Side-chain swaps in a minibinder against RelE

A tryptophan sat on a helix of the bacterial addiction module toxin RelE, among alanines, a methionine and several positively charged residues. This surface was the site for a helical minibinder of 71 residues.

The target sequence was: MSDLVEVCVGKTFRVFMTKGVAKRFDKTDAKERARCRAWMMRFAEDGHELLDDTKLKNEGHFSTGDKAGTKVAVWAFKAWQLRVYGGVVPGNIFVCTEIDDSKKQNSADRDLLKAAAKKLAPYL

The starting binder was: MTDLSDLAEYIKVLMREAREKGLEEDYRKLEALLRQVEEIMRRGYKHSDRKRVMDILEEVERLNREVEAAQ

This is the structural model for those sequences.
Amino acid sequence: MSDLVEVCVGKTFRVFMTKGVAKRFDKTDAKERARCRAWMMRFAEDGHELLDDTKLKNEGHFSTGDKAGTKVAVWAFKAWQLRVYGGVVPGNIFVCTEIDDSKKQNSADRDLLKAAAKKLAPYL
Amino acid sequence: MTDLSDLAEYIKVLMREAREKGLEEDYRKLEALLRQVEEIMRRGYKHSDRKRVMDILEEVERLNREVEAAQ
Repeated sequence: MSDLVEVCVGKTFRVFMTKGVAKRFDKTDAKERARCRAWMMRFAEDGHELLDDTKLKNEGHFSTGDKAGTKVAVWAFKAWQLRVYGGVVPGNIFVCTEIDDSKKQNSADRDLLKAAAKKLAPYL
Repeated sequence: MTDLSDLAEYIKVLMREAREKGLEEDYRKLEALLRQVEEIMRRGYKHSDRKRVMDILEEVERLNREVEAAQ
């Protein structure tokens, strides 16, 4: 059974969150949440090409934690202090697997990026 | 599509900012967009509304840039 919550559906992608991320997302600041969701809607419709790094950033490739050494690109949706991390999986699906609602610095938390990648593994 | 309430909230935030900055024209444009979003929400969001919602989002993003850039 899927533990994913559907966020939005567009022409190009479907965007989901894990239940844990969705619960935390619902508790974030309303302005930040609204803007972050707008970027997710844009991504679902047109992919990443119309979203600059201030809105959606490729944070690099991280291990999923399997024996084969599989790596996946981890992306961050960004709205002021809010960061929602995830990646693209088969089927034109984006899964949000980590969230940071208290970002205080410019660089992404490496531990969160690694966790986001590991949590993508079940959907690959 | 999922939850349009976040788009409605985004527009409301921009309206507040536009009013605070005295941007009366931008405020009126945002208000018109909010009415459209609220009508879709009231009627029930359907797949056929997708293009209309994306057009609204595009306009909201343009107005956001104007409101953010204003003194």

All structures and outcomes here were computed, not measured, with each effect judged by comparing predicted interfaces. Every trial made one or more swaps in the incumbent, the best design up to that point.

Trial 1 made M54G, and predicted binding was impaired. Met54, on the binder's third helix, had rested against the target's Met41 and Arg42, and the variant could not be placed with confidence. Glycine has no side chain to pack and tends to loosen helices, either of which could explain the loss.

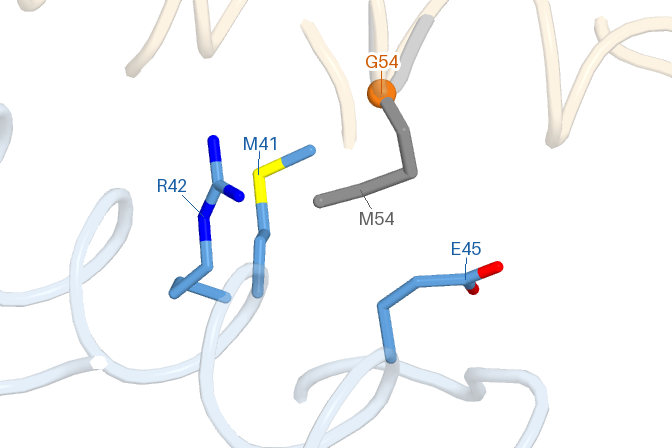
M54G near target Met41, Arg42 and Glu45, with the variant laid onto the earlier pose; the old side chain is gray, the new one orange and target residues blue. Only one of the repeated predictions is pictured each time, with dashes for its possible hydrogen bonds; the discussion ignores those that don't recur across predictions.

In trial 2, modeling suggested that upon L4H/E68R the binder lost affinity. Its Leu4, on the first helix, had made no lasting contact, while Glu68, on the third, had only grazed target Trp80. No reliable pose emerged, and such sparse contacts did not explain the result.

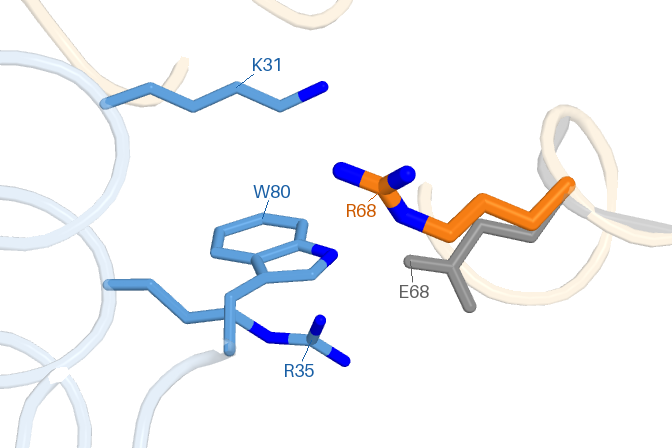
E68R near target Lys31, Arg35 and Trp80, with the variant laid onto the earlier pose.

Swapped into the incumbent in trial 3, E9L/E17W weakened predicted binding. On the binder's first helix, Glu9 had brushed target Ala30, and Glu17 had formed a salt bridge with target Lys31. The variant's placement was uncertain. Tryptophan cannot supply that charge pair, a plausible cost, although the two swaps were not separated.

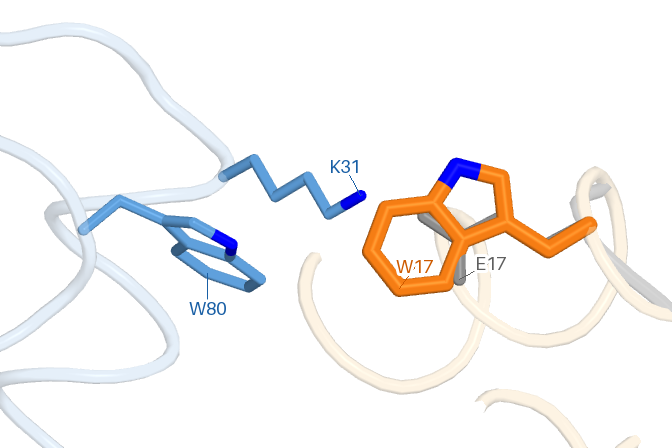
E17W near target Lys31 and Trp80, with the variant laid onto the earlier pose.

Computed binding after V13L/R50K, in trial 4, was worse than the incumbent's. Binder Val13, on the first helix, had lacked a steady partner, and Arg50, on the third, had lain against target Gly10. Both swaps were conservative, yet the variant found no dependable pose, for reasons the contacts left unclear.

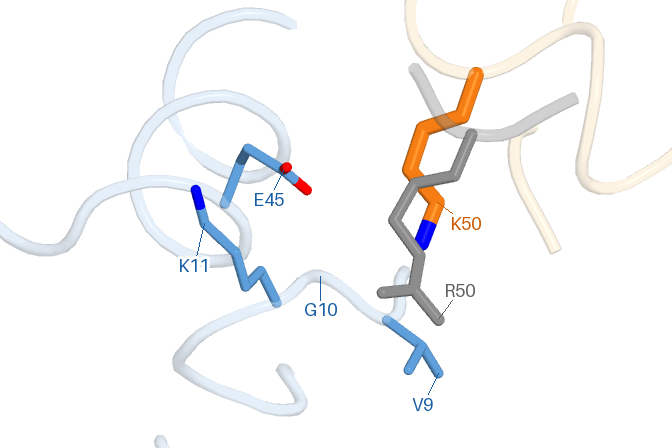
R50K with target Val9, Gly10, Lys11 and Glu45.

The E58A/E61H variant of trial 5 was predicted to bind less well. On the binder's third helix, Glu58 had lightly touched target Arg42, and Glu61 had leaned on target Trp39. The new contacts could not be assigned reliably, but removing two acids may have reduced attraction to this basic surface.

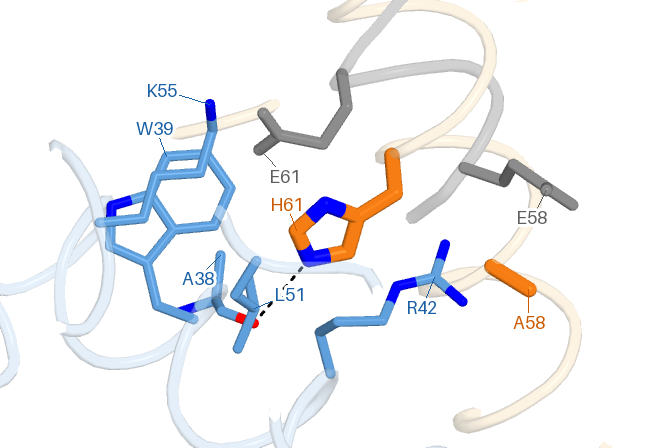
E58A/E61H with target Ala38, Trp39, Arg42, Leu51 and Lys55.

For trial 6, modeling indicated that R50N/E68Y cost the binder affinity. The swaps replaced the arginine beside target Gly10 and the glutamate at the edge of target Trp80. Without a trustworthy pose for the variant, neither could be singled out.

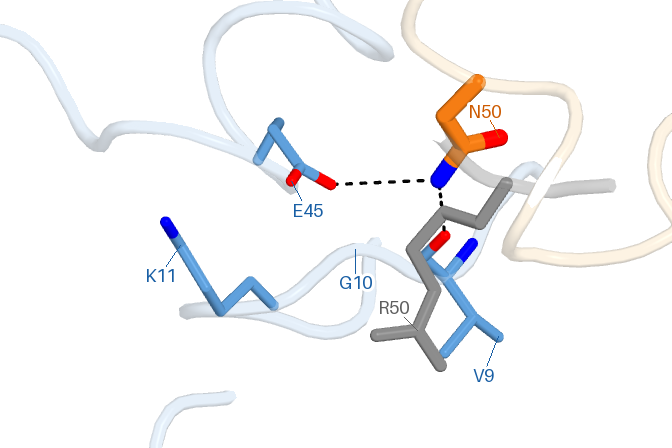
R50N with target Val9, Gly10, Lys11 and Glu45.

Introduced in trial 7, L14V/L57F greatly boosted predicted binding, and this variant became the incumbent. Leu57, on the binder's third helix, had contacted only target Ala38, whereas Phe57 packed against Arg35, Ala38 and Trp39. On the first helix, Val14 just reached target Lys31, where Leu14 had made no steady contact, and Glu9 gained a salt bridge to target Arg33. A small alanine between bulky neighbors leaves room for a ring, so better filling by Phe57 seemed the likelier cause, though it was never tested alone.

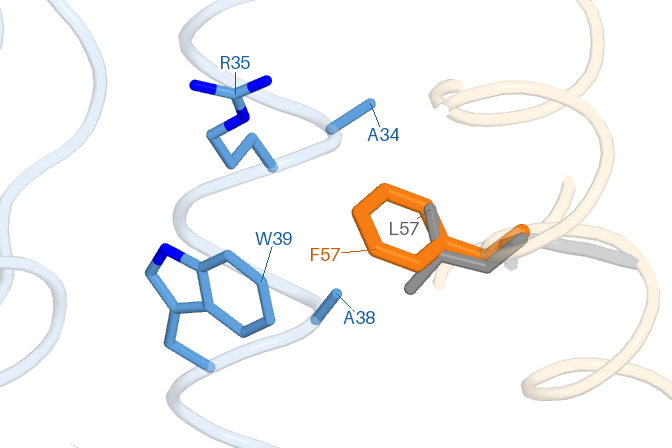
L57F with target Ala34, Arg35, Ala38 and Trp39, the old binder laid onto the new pose.

In trial 8, modeled binding after R50K/E61H was far worse than that of the new incumbent. In that design, binder Arg50 lay against target Met41 and formed a salt bridge with Glu45, while binder Glu61 paired with target Arg35. Lys50 instead hydrogen-bonded to the backbone of target Val9, and His61 rested on target Trp39. Both variants carrying E61H had now lost ground, suggesting that an acid suited position 61, although each included a second swap.

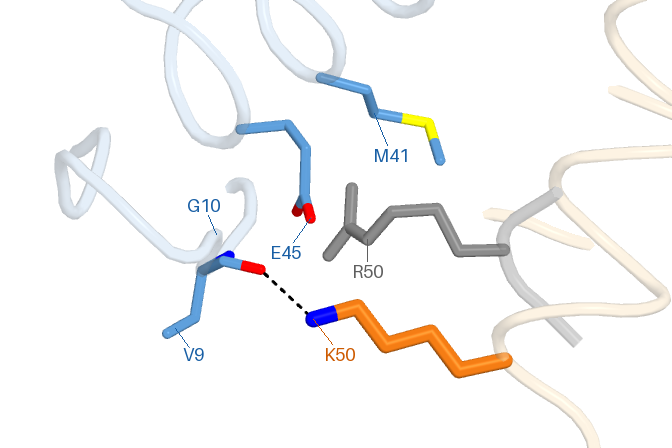
R50K with target Val9, Gly10, Met41 and Glu45.

Trial 9 tested D6L/V13L, and predicted binding was severely impaired. Asp6, on the binder's first helix, had sat against target Arg33 and Ala34 and made salt bridges with Arg33 and Arg37. Binder Val13 had by now settled against target Lys31. The variant had no convincing placement. Leucine at position 6 could not balance the arginines, but extra bulk at 13 may also have mattered.

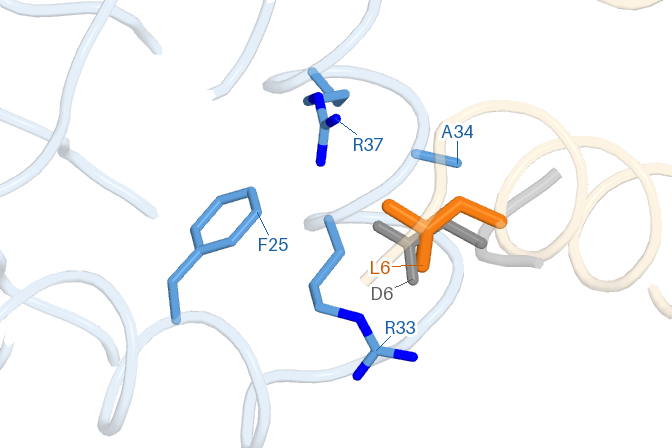
D6L with target Phe25, Arg33, Ala34 and Arg37.

Modeling of trial 10 suggested that upon R50P/E68D the binder roughly retained its affinity, and the incumbent stayed. Pro50 kept only a glancing contact with target Glu45, and the shorter Asp68 lost the salt bridge that Glu68 had made with target Lys31. Meanwhile binder Val53 came to rest on target Met41. Either the lost charge pairs were worth little, as is common for exposed ones, or the new packing made up for them.

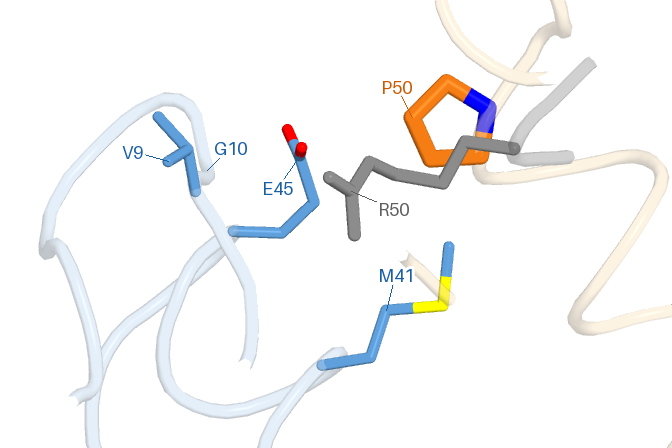
R50P with target Val9, Gly10, Met41 and Glu45.

Placed in the incumbent in trial 11, D6R/Y10I sharply reduced expected binding. Binder Asp6 had paired with target Arg33 and Arg37, and Tyr10, one helical turn along, had covered target Lys31 and Ala34. No pose could be trusted afterward. An arginine facing arginines probably brought repulsion, and losing the aromatic ring may have added to the cost.

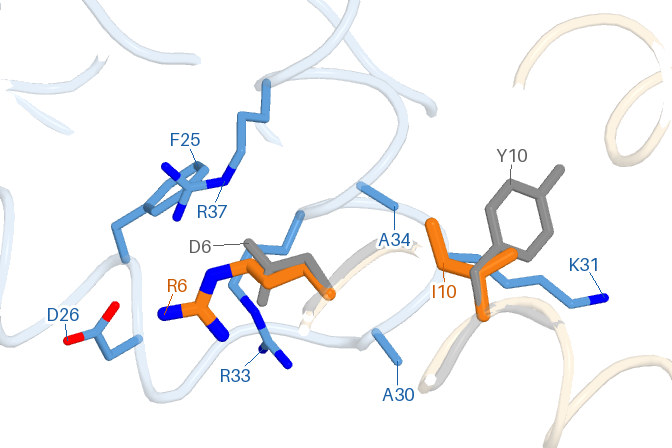
D6R/Y10I near target Phe25, Asp26, Ala30, Lys31, Arg33, Ala34 and Arg37, with the variant laid onto the earlier pose.

Predicted binding after D3L, in trial 12, was better than the incumbent's, and the swap was carried forward. Asp3, early in the binder's first helix, had touched target Arg37 and Met41 without forming a salt bridge. Leu3 kept both neighbors and also reached target Ala38. As the only swap, it earned the credit, probably because a nonpolar side chain suited the methionine and the hydrocarbon stem of the arginine better than a carboxylate did.

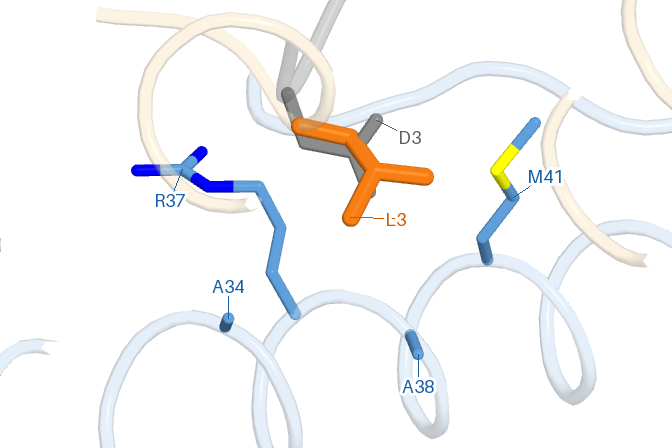
D3L with target Ala34, Arg37, Ala38 and Met41.

The E9I/Y10Q variant of trial 13 was computed to bind far less well. Binder Glu9 had lain on target Ala30 and paired with Arg33, while binder Tyr10 had packed against target Lys31 and Ala34. The variant's position was unresolved. Isoleucine lacks the charge and glutamine the broad ring, so either loss could have been responsible.

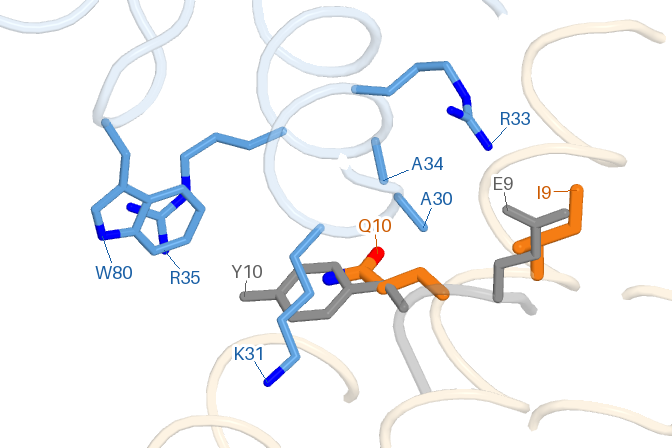
E9I/Y10Q with target Ala30, Lys31, Arg33, Ala34, Arg35 and Trp80.

In trial 14, modeling suggested that upon E58A/N64D the binder lost much of its affinity. On its third helix, Ala58 gave up the salt bridge from Glu58 to target Arg42. Asn64 had both hydrogen-bonded to and packed against target Lys31, and Asp64 formed a salt bridge there instead. Binder Leu3 also lost touch with target Ala38. The new charge pair apparently could not repay what had been removed.

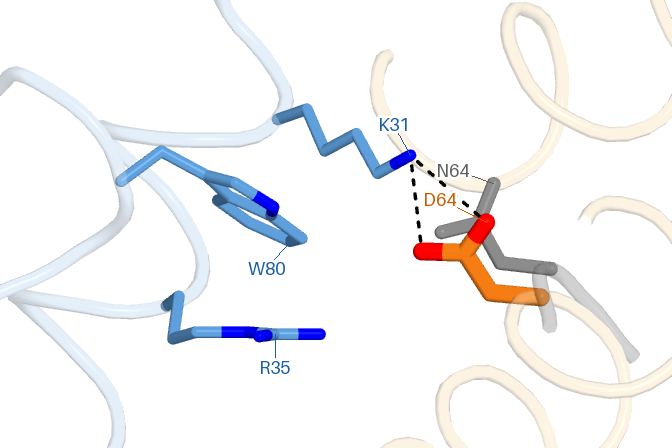
N64D with target Lys31, Arg35 and Trp80.

Swapped in for trial 15, Y10F/V13L strongly impaired predicted binding. Binder Phe10 still met target Lys31 and Ala34, and Leu13 still met Lys31, so the local contacts did not explain the drop. Elsewhere, packing was lost between binder Leu3 and target Ala38, and between binder Asn64 and target Lys31, perhaps reflecting a shift in seating. Every variant with V13L had fared worse, though that swap never appeared alone.

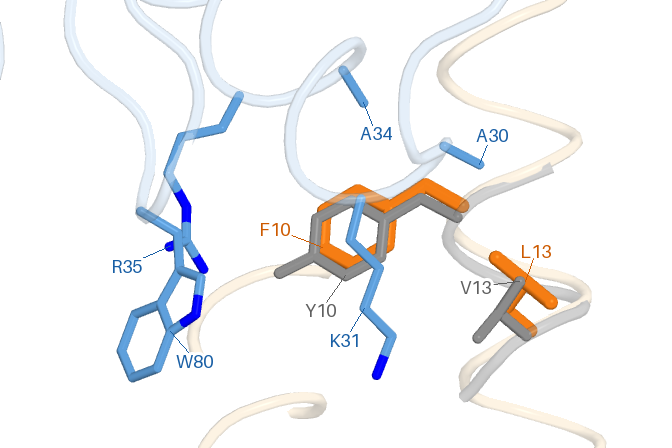
Y10F/V13L with target Ala30, Lys31, Ala34, Arg35 and Trp80.

In trial 16, computed binding after R50F/E68Q was better than the incumbent's, and both swaps were kept. Binder Phe50 packed against target Met41 and Glu45 as Arg50 had, but without the salt bridge, and binder His47 gained a hydrogen bond to Glu45. Gln68 only skimmed target Lys31, with which Glu68 had paired. As in trial 10, these charge pairs seemed dispensable. A ring beside the methionine and the new hydrogen bond may have supplied the gain, but neither swap was isolated.

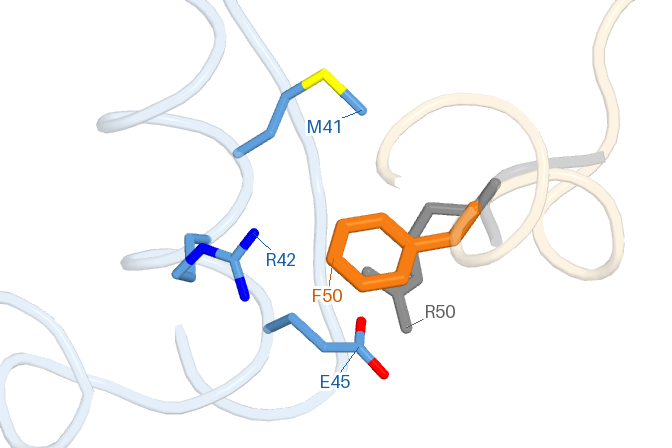
R50F with target Met41, Arg42 and Glu45.

That variant was the best overall. It carried D3L/L14V/R50F/L57F/E68Q, had a confidently modeled interface and was predicted to bind far better than the start.

Its sequence was: MTLLSDLAEYIKVVMREAREKGLEEDYRKLEALLRQVEEIMRRGYKHSDFKRVMDIFEEVERLNREVQAAQ

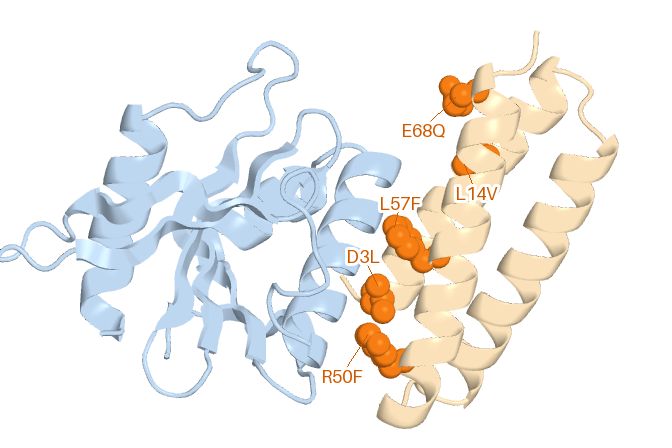
The whole final complex, with the target pale blue, the binder pale orange and side chains that differ from the start as orange spheres.

Taken together, the predictions favored nonpolar side chains from the binder's first and third helices over the target's Ala38, Trp39 and Met41. Binder Phe57 lay against target Arg35, Ala38 and Trp39, and binder Met54 against Ala38, Met41 and Arg42. Binder Leu3 and Phe50 also met Met41, although Leu3 no longer packed against Ala38 in the final model.

Around this patch, the predictions favored acids opposite the target's basic residues: Asp6 facing Arg33 and Arg37, Glu9 facing Arg33, Glu17 facing Lys31, Glu58 facing Arg42, and Glu61 facing Arg35. They also favored keeping the binder's Tyr10, Val13 and Asn64 near target Lys31, while positions 50 and 68 needed no charge. They disfavored glycine at 54 and, with the caution owed to paired swaps, removal of those acids, replacement of Tyr10 and enlargement of Val13.